Tuning a nanobody against a bacterial monooxygenase

The starting design is a 126-residue nanobody modelled against an antibiotic biosynthesis monooxygenase from Pseudomonadota. The structures are computed, so every effect on binding is a prediction, not a measurement.

Target: MSAALKRPRRPRHPETDPEGGTMLGIIATLTIKPGTNAAFEETMGKLAAAVRAGEPGNKLYALHKTDDANVYVMLERYDDQAALDAHRASPHFKDLGRKLGDYLAARPQVQVMQEV

Starting design: QVQLQESGGGLVAAGGSLRLSCAASGNTLSINTMGWYRQAPGKERELVASITYEGTTNYADSVKGRFTISRDNAKNTVYLAMASLKPEDTAVYYCAAPLYLNIPPNLGNPAFYDYWGQGTQVTVSS

Here is the predicted structure of the unmutated complex.
Amino acid sequence: MSAALKRPRRPRHPETDPEGGTMLGIIATLTIKPGTNAAFEETMGKLAAAVRAGEPGNKLYALHKTDDANVYVMLERYDDQAALDAHRASPHFKDLGRKLGDYLAARPQVQVMQEV
Amino acid sequence: QVQLQESGGGLVAAGGSLRLSCAASGNTLSINTMGWYRQAPGKERELVASITYEGTTNYADSVKGRFTISRDNAKNTVYLAMASLKPEDTAVYYCAAPLYLNIPPNLGNPAFYDYWGQGTQVTVSS
Repeated sequence: MSAALKRPRRPRHPETDPEGGTMLGIIATLTIKPGTNAAFEETMGKLAAAVRAGEPGNKLYALHKTDDANVYVMLERYDDQAALDAHRASPHFKDLGRKLGDYLAARPQVQVMQEV
Repeated sequence: QVQLQESGGGLVAAGGSLRLSCAASGNTLSINTMGWYRQAPGKERELVASITYEGTTNYADSVKGRFTISRDNAKNTVYLAMASLKPEDTAVYYCAAPLYLNIPPNLGNPAFYDYWGQGTQVTVSS
């Protein structure tokens, strides 16, 4: 008894699909107060979990360590401007983003980029 | 943990000038762009002008050539110099800032702003 072969519908490919052709990337560089690493990572972890649970238009939301123990990089990807707008307006971003401000030792550097 | 406080509003005759100030306090490293919104009676809040920490400005068409936004980063203060005021400029003026954005808030949607002042009334008499 063979299982019926199902071919999935052609998925949108965000990087090359004209209908989704304005996928956005973000690099945010965050310099924190020395010694606050564990608390900062915990708060970012809560934010990332809320993004995964509540933002279907987000495709990447990941905090990265760098060679400098006090410098982190956040990498983010959104389907389009509407998805980024939803993130910026979300209660979880507003609430947890305000708390992240307490850890900063320098002004974040935020770069918004359009994927080709 | 950011507080925005406007000042400089008041009553002024048509053709007159005012200068609004917005002082930011608290953990101001969490903000970059600051801007001015206004709300006239019976109207939606609208973007008037914005300025990034780096000095990039944006203006609503209705105020271009008459209003100038500027900032003093050492004081965490943004200014709106308003000249050639008209009765239609009458509104409550709000200072606002999004978290972490260095892009001018030309989106025009107040939901993207995380901090708001209490507002200052500007009244332009005919």

Numbering is sequential along each chain rather than by an antibody scheme, and mutations are always in the binder. Its CDR3 lies along a helical stretch of the target: F112 rests on target D85, R88 and A89, L99 and Y100 meet target F93, and D114 pairs with target K94. CDR1 follows the target from G101 into the loop at L104 to R107, where CDR2 also reaches.

Round 1 tries I31→A + Y53→T. Both original residues meet target R107, I31 through a backbone hydrogen bond and Y53 by packing. Predicted affinity is much lower, and no reliable pose emerges. The smaller side chains may leave the arginine poorly supported.

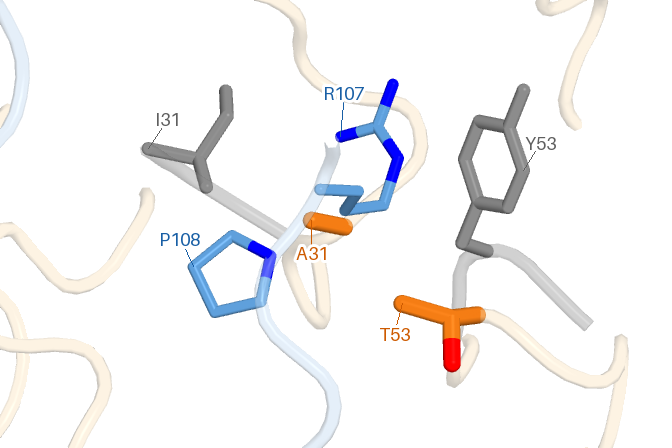
I31→A + Y53→T overlaid on the earlier pose near target R107 and P108, with old side chains gray, new ones orange and target residues blue. Dashes in these pictures mark polar contacts in a single prediction; a bond that most other predictions lack is treated as absent in the text.

Round 2 combines I31→Q, again beside target R107, with Y115→W, replacing a ring that lies against target R98. Predicted affinity ends up far lower. The binder cannot be placed with confidence, so either mutation could be responsible.

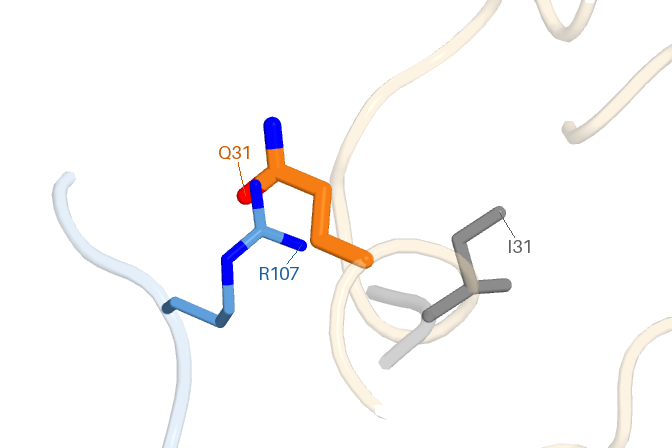
I31→Q overlaid on the earlier pose beside target R107.

Round 3 makes L29→Y + L99→M + A111→G + D114→G. L29 covers target L104 to R107, L99 touches target F93, G97 and R98, and A111 and D114 both engage target K94. The result is much lower predicted affinity and an uncertain pose. The glycines may make CDR3 too flexible.

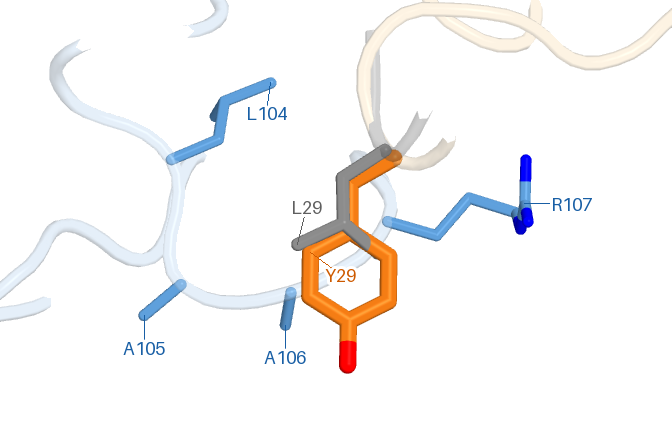
L29→Y with target L104, A105, A106 and R107.

In round 4, S30→L + L99→Q changes a serine that grazes target G101 and L104, and the leucine on target F93, G97 and R98. Predicted affinity is lower. L30 packs against target G97, L100 and G101, and Q99 hydrogen-bonds to the backbone of target F93 and G97. However, binder N27 loses its bond to target D102, and binder D114 and Y115 lose contacts with target R98. The gains apparently do not cover the losses.

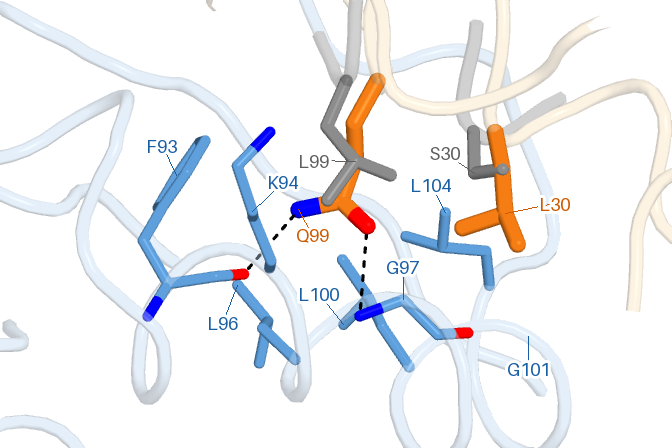
S30→L + L99→Q among target F93, G97, L100 and G101.

Round 5 tests L29→M + D114→V. L29 lies along the target loop, while D114 has a salt bridge to target K94 and a backbone hydrogen bond to target R98. Predicted affinity is higher, and this becomes the working design. M29 keeps to target A106 and R107, and V114 packs on target K94 and R98. Binder L99 also gains target K94, and binder Y100 gains target L104. Lysine and arginine have long hydrocarbon stems, and covering them may be worth more than an exposed salt bridge, though the methionine could share the credit.

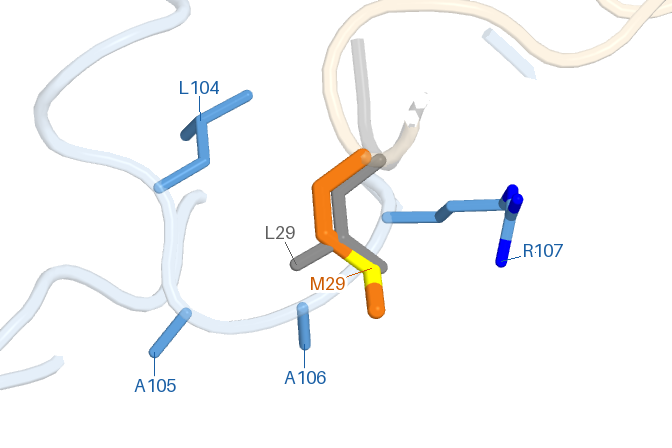
L29→M beside target L104, A105, A106 and R107.

Round 6 applies M29→D + V114→W to those same contacts, with target A106 and R107 and with target K94 and R98. This leaves predicted affinity far lower, without a dependable pose. Aspartate may be costly to bury against the loop, or tryptophan too bulky for the helix.

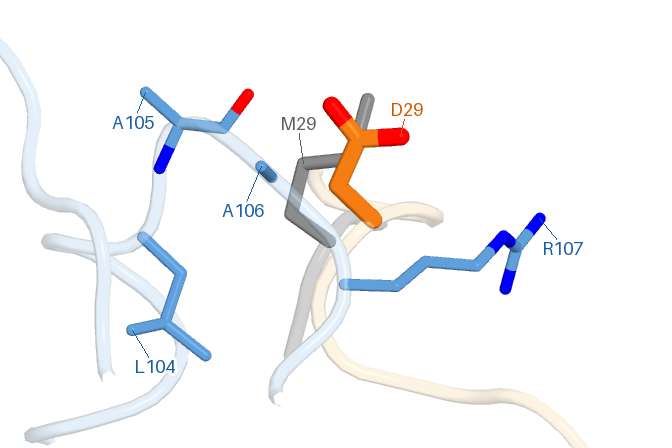
M29→D beside target L104, A105, A106 and R107.

Round 7 brings N27→Q + Y53→R. N27 touches target G101 and hydrogen-bonds to target D102, and Y53 both packs on and hydrogen-bonds to target R107. Predicted affinity is much lower and the placement unclear. Setting one arginine beside another is a plausible cause.

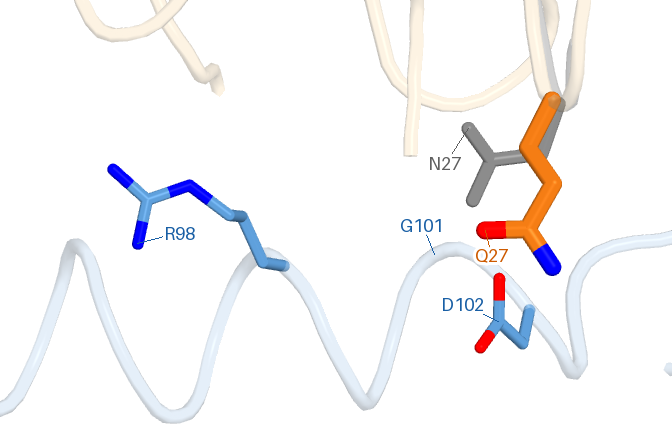
N27→Q overlaid on the earlier pose near target R98, G101 and D102.

Round 8 is N27→E + M29→F + N102→I + Y115→D. In order, the old residues meet target G101 and D102, A106 and R107, S2 (faintly), and R98. Far lower predicted affinity follows, with no trustworthy pose. Glutamate might repel target D102, although the other mutations cloud that reading.

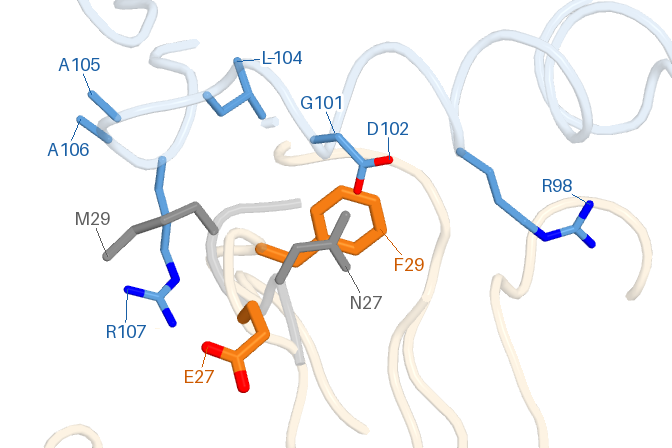
N27→E + M29→F overlaid on the earlier pose near target D102, A106 and R107.

Round 9 pairs I31→T, at the backbone bond to target R107, with N102→D, at a residue that only brushes target S2. Predicted affinity is much lower, and the pose is unresolved. Threonine keeps the same backbone groups, so the old contacts offer little explanation.

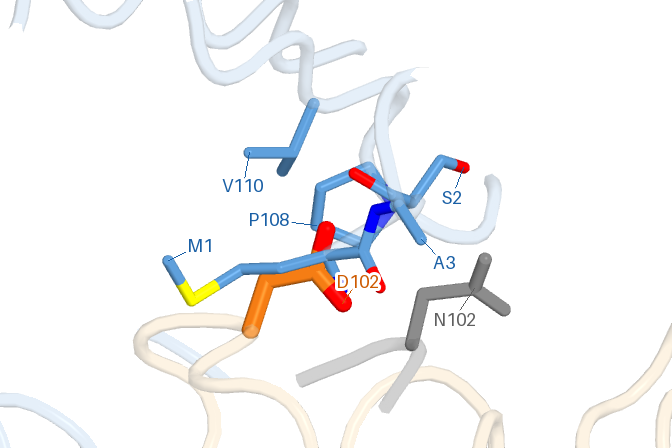
N102→D overlaid on the earlier pose near target S2, P108 and V110.

Round 10 introduces N102→T + A111→R + F112→Y + V114→D. N102 is near target S2, A111 has a backbone bond to target K94, F112 sits on target D85, R88 and A89, and V114 covers target K94 and R98. The variant has far lower predicted affinity. T102 makes no lasting contact, R111 keeps the backbone bond and D114 restores the salt bridge, but Y112 packs only on target A89. Lost nonpolar packing may outweigh the recovered charge pair.

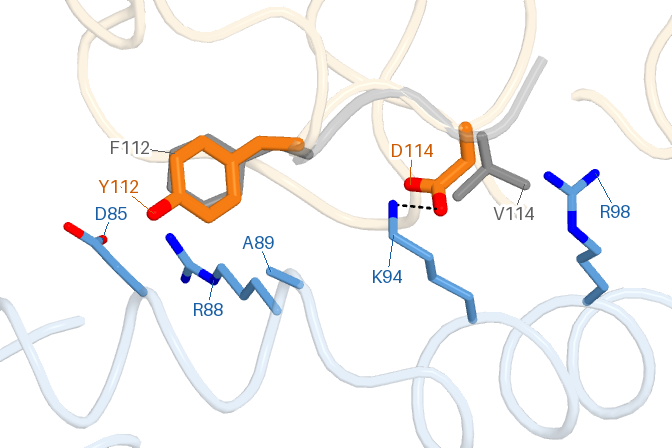
F112→Y + V114→D with target D85, R88, A89, K94 and R98.

Round 11 makes Y100→F + N102→G + P104→G + Y113→W. Y100 packs on target F93, G97, L104 and P108 and hydrogen-bonds to the backbone of target G97 and G101. The other three have little or no target contact. Predicted affinity comes out higher, making this the working design. F100 keeps the packing without those hydrogen bonds, while G102, G104 and W113 make no stable contact. Binder A111 gains target A89, and binder Y53 loses its hydrogen bond to target R107. A plain ring may suit this largely nonpolar patch, or the other mutations may let CDR3 settle better.

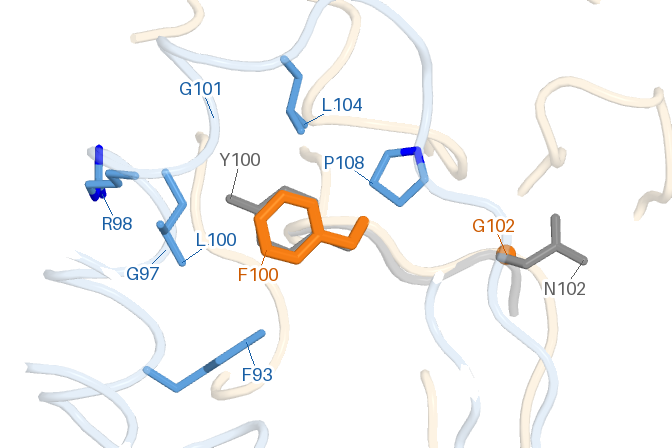
Y100→F + N102→G with target F93, G97, L104 and P108.

Round 12 tries M29→L + F100→Y + F112→Y + V114→D. The outgoing residues pack, respectively, on the target's A106 and R107, its patch around F93, its D85, R88 and A89, and its K94 and R98. Here predicted affinity is lower. L29 spreads along the loop and D114 regains its salt bridge. Y100 recovers its hydrogen bonds but loses target F93 and L104, and Y112 loses target R88. Again, polar bonds seem not to repay lost ring packing.

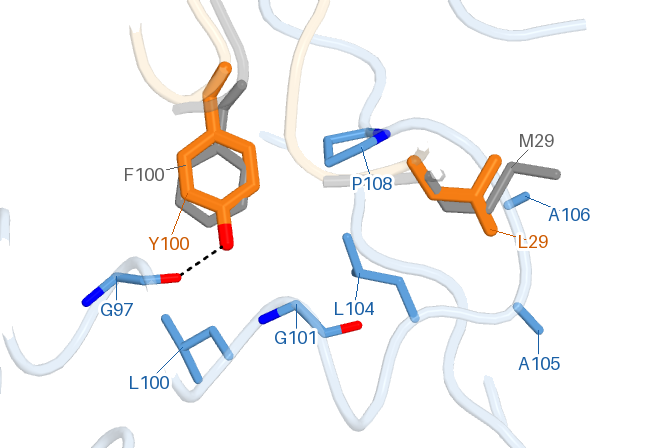
M29→L + F100→Y with target G97, G101, L104, A106 and P108.

In round 13, N27→T + I31→W alters the residues hydrogen-bonded to target G101 and D102 and to target R107. Predicted affinity is far lower. The binder shifts, with W31 lying across target L104 to R107 and binder E54 forming a salt bridge to that arginine. T27 loses steady contact, and binder T28 loses its backbone bond to target R107. The large ring may push CDR1 out of register.

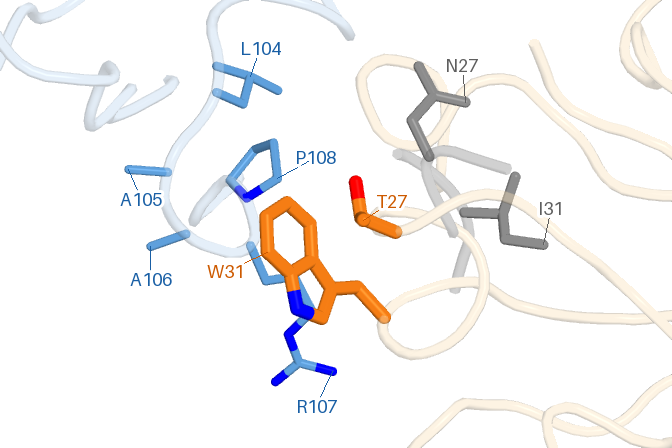
N27→T + I31→W near target L104 to P108, with the old binder overlaid on the new pose.

Round 14 combines I31→L + Y53→R + L99→K + Y115→F. I31 and Y53 meet target R107, L99 lies on target F93, K94, G97 and R98, and Y115 rests on target R98. No convincing pose forms, and predicted affinity is much lower. The added positive charges could be repelled by this already basic surface.

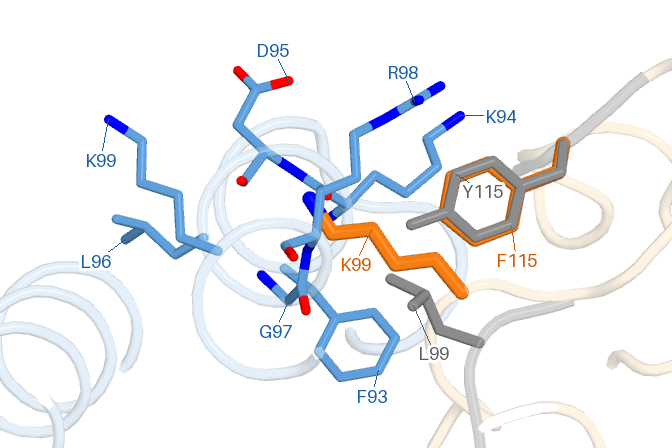
L99→K + Y115→F overlaid on the earlier pose near target F93, K94, G97 and R98.

Round 15 tests Y53→E + A111→P. Y53 packs on target R107, while A111 touches target A89 and has a backbone bond to target K94. The pair gives far lower predicted affinity and a doubtful pose. Proline may distort that backbone, and glutamate offers no ring for the arginine to lie against.

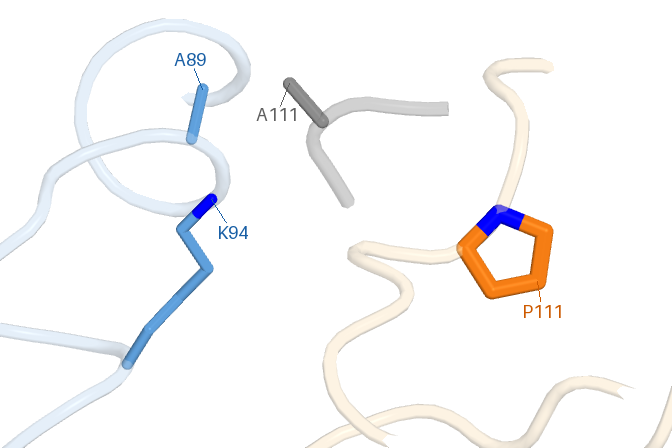
A111→P overlaid on the earlier pose near target A89 and K94.

Round 16 is S30→W + Y53→D + P105→L + F112→E, at residues touching target G101, R107, Q81 and the D85, R88 and A89 patch, respectively. Predicted affinity is much lower. In a shifted pose, W30 packs on target G101, L104 and P108, D53 forms a salt bridge with target R107, and L105 only skims target R88. E112 sits close to the like-charged target D85, and binder T28 loses its bond to target R107. Repulsion and displacement probably both contribute.

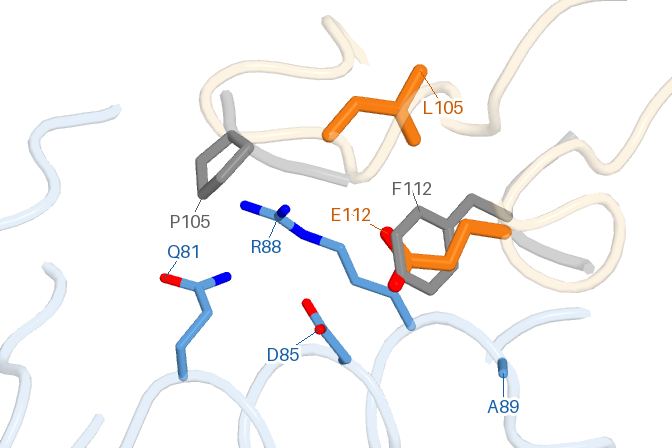
P105→L + F112→E with target Q81, D85, R88 and A89.

Round 17 makes F112→Y + Y115→A, changing the ring on target D85, R88 and A89 and the ring on target R98. Predicted affinity is far lower, with no secure pose. Alanine would leave the arginine less covered, and the added hydroxyl may fit poorly, as the earlier Y112 variants suggest.

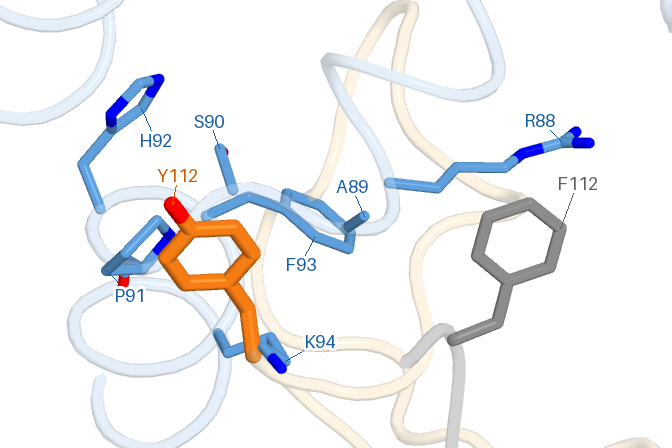
F112→Y overlaid on the earlier pose near target R88, A89 and F93.

The best design overall comes from round 11 and carries L29→M + Y100→F + N102→G + P104→G + Y113→W + D114→V. Its modelled interface is confident, and its predicted affinity is much higher than that of the starting design.

Final design: QVQLQESGGGLVAAGGSLRLSCAASGNTMSINTMGWYRQAPGKERELVASITYEGTTNYADSVKGRFTISRDNAKNTVYLAMASLKPEDTAVYYCAAPLFLGIGPNLGNPAFWVYWGQGTQVTVSS

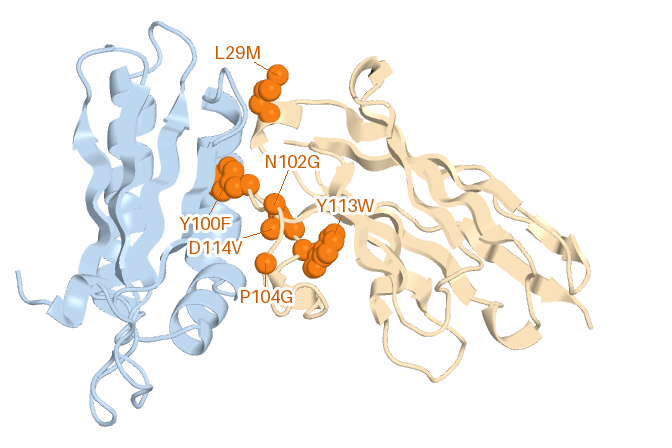
The final complex, with the target pale blue, the binder pale orange and side chains that differ from the start as orange spheres.

Because mutations always came in groups, preferences at single positions are inferences. Along the target helices, the predictions favor nonpolar packing from CDR3: leucine at binder position 99 against target F93 to R98, phenylalanine at 100 against target F93, L104 and P108, phenylalanine at 112 against target D85, R88 and A89, and valine at 114 against target K94 and R98. They also favor a small alanine at 111 and tyrosine at 115.

Toward the target loop, they favor binder N27 bonding to target D102, a small residue at 30, and T28, M29, I31 and Y53 gathered around target R107. Every variant replacing N27, I31, Y53, L99, F112 or Y115 has lower predicted affinity. The predictions argue against bulky additions to CDR1, like charges beside target D85, D102 or R107, and giving up close packing for a salt bridge or hydrogen bond.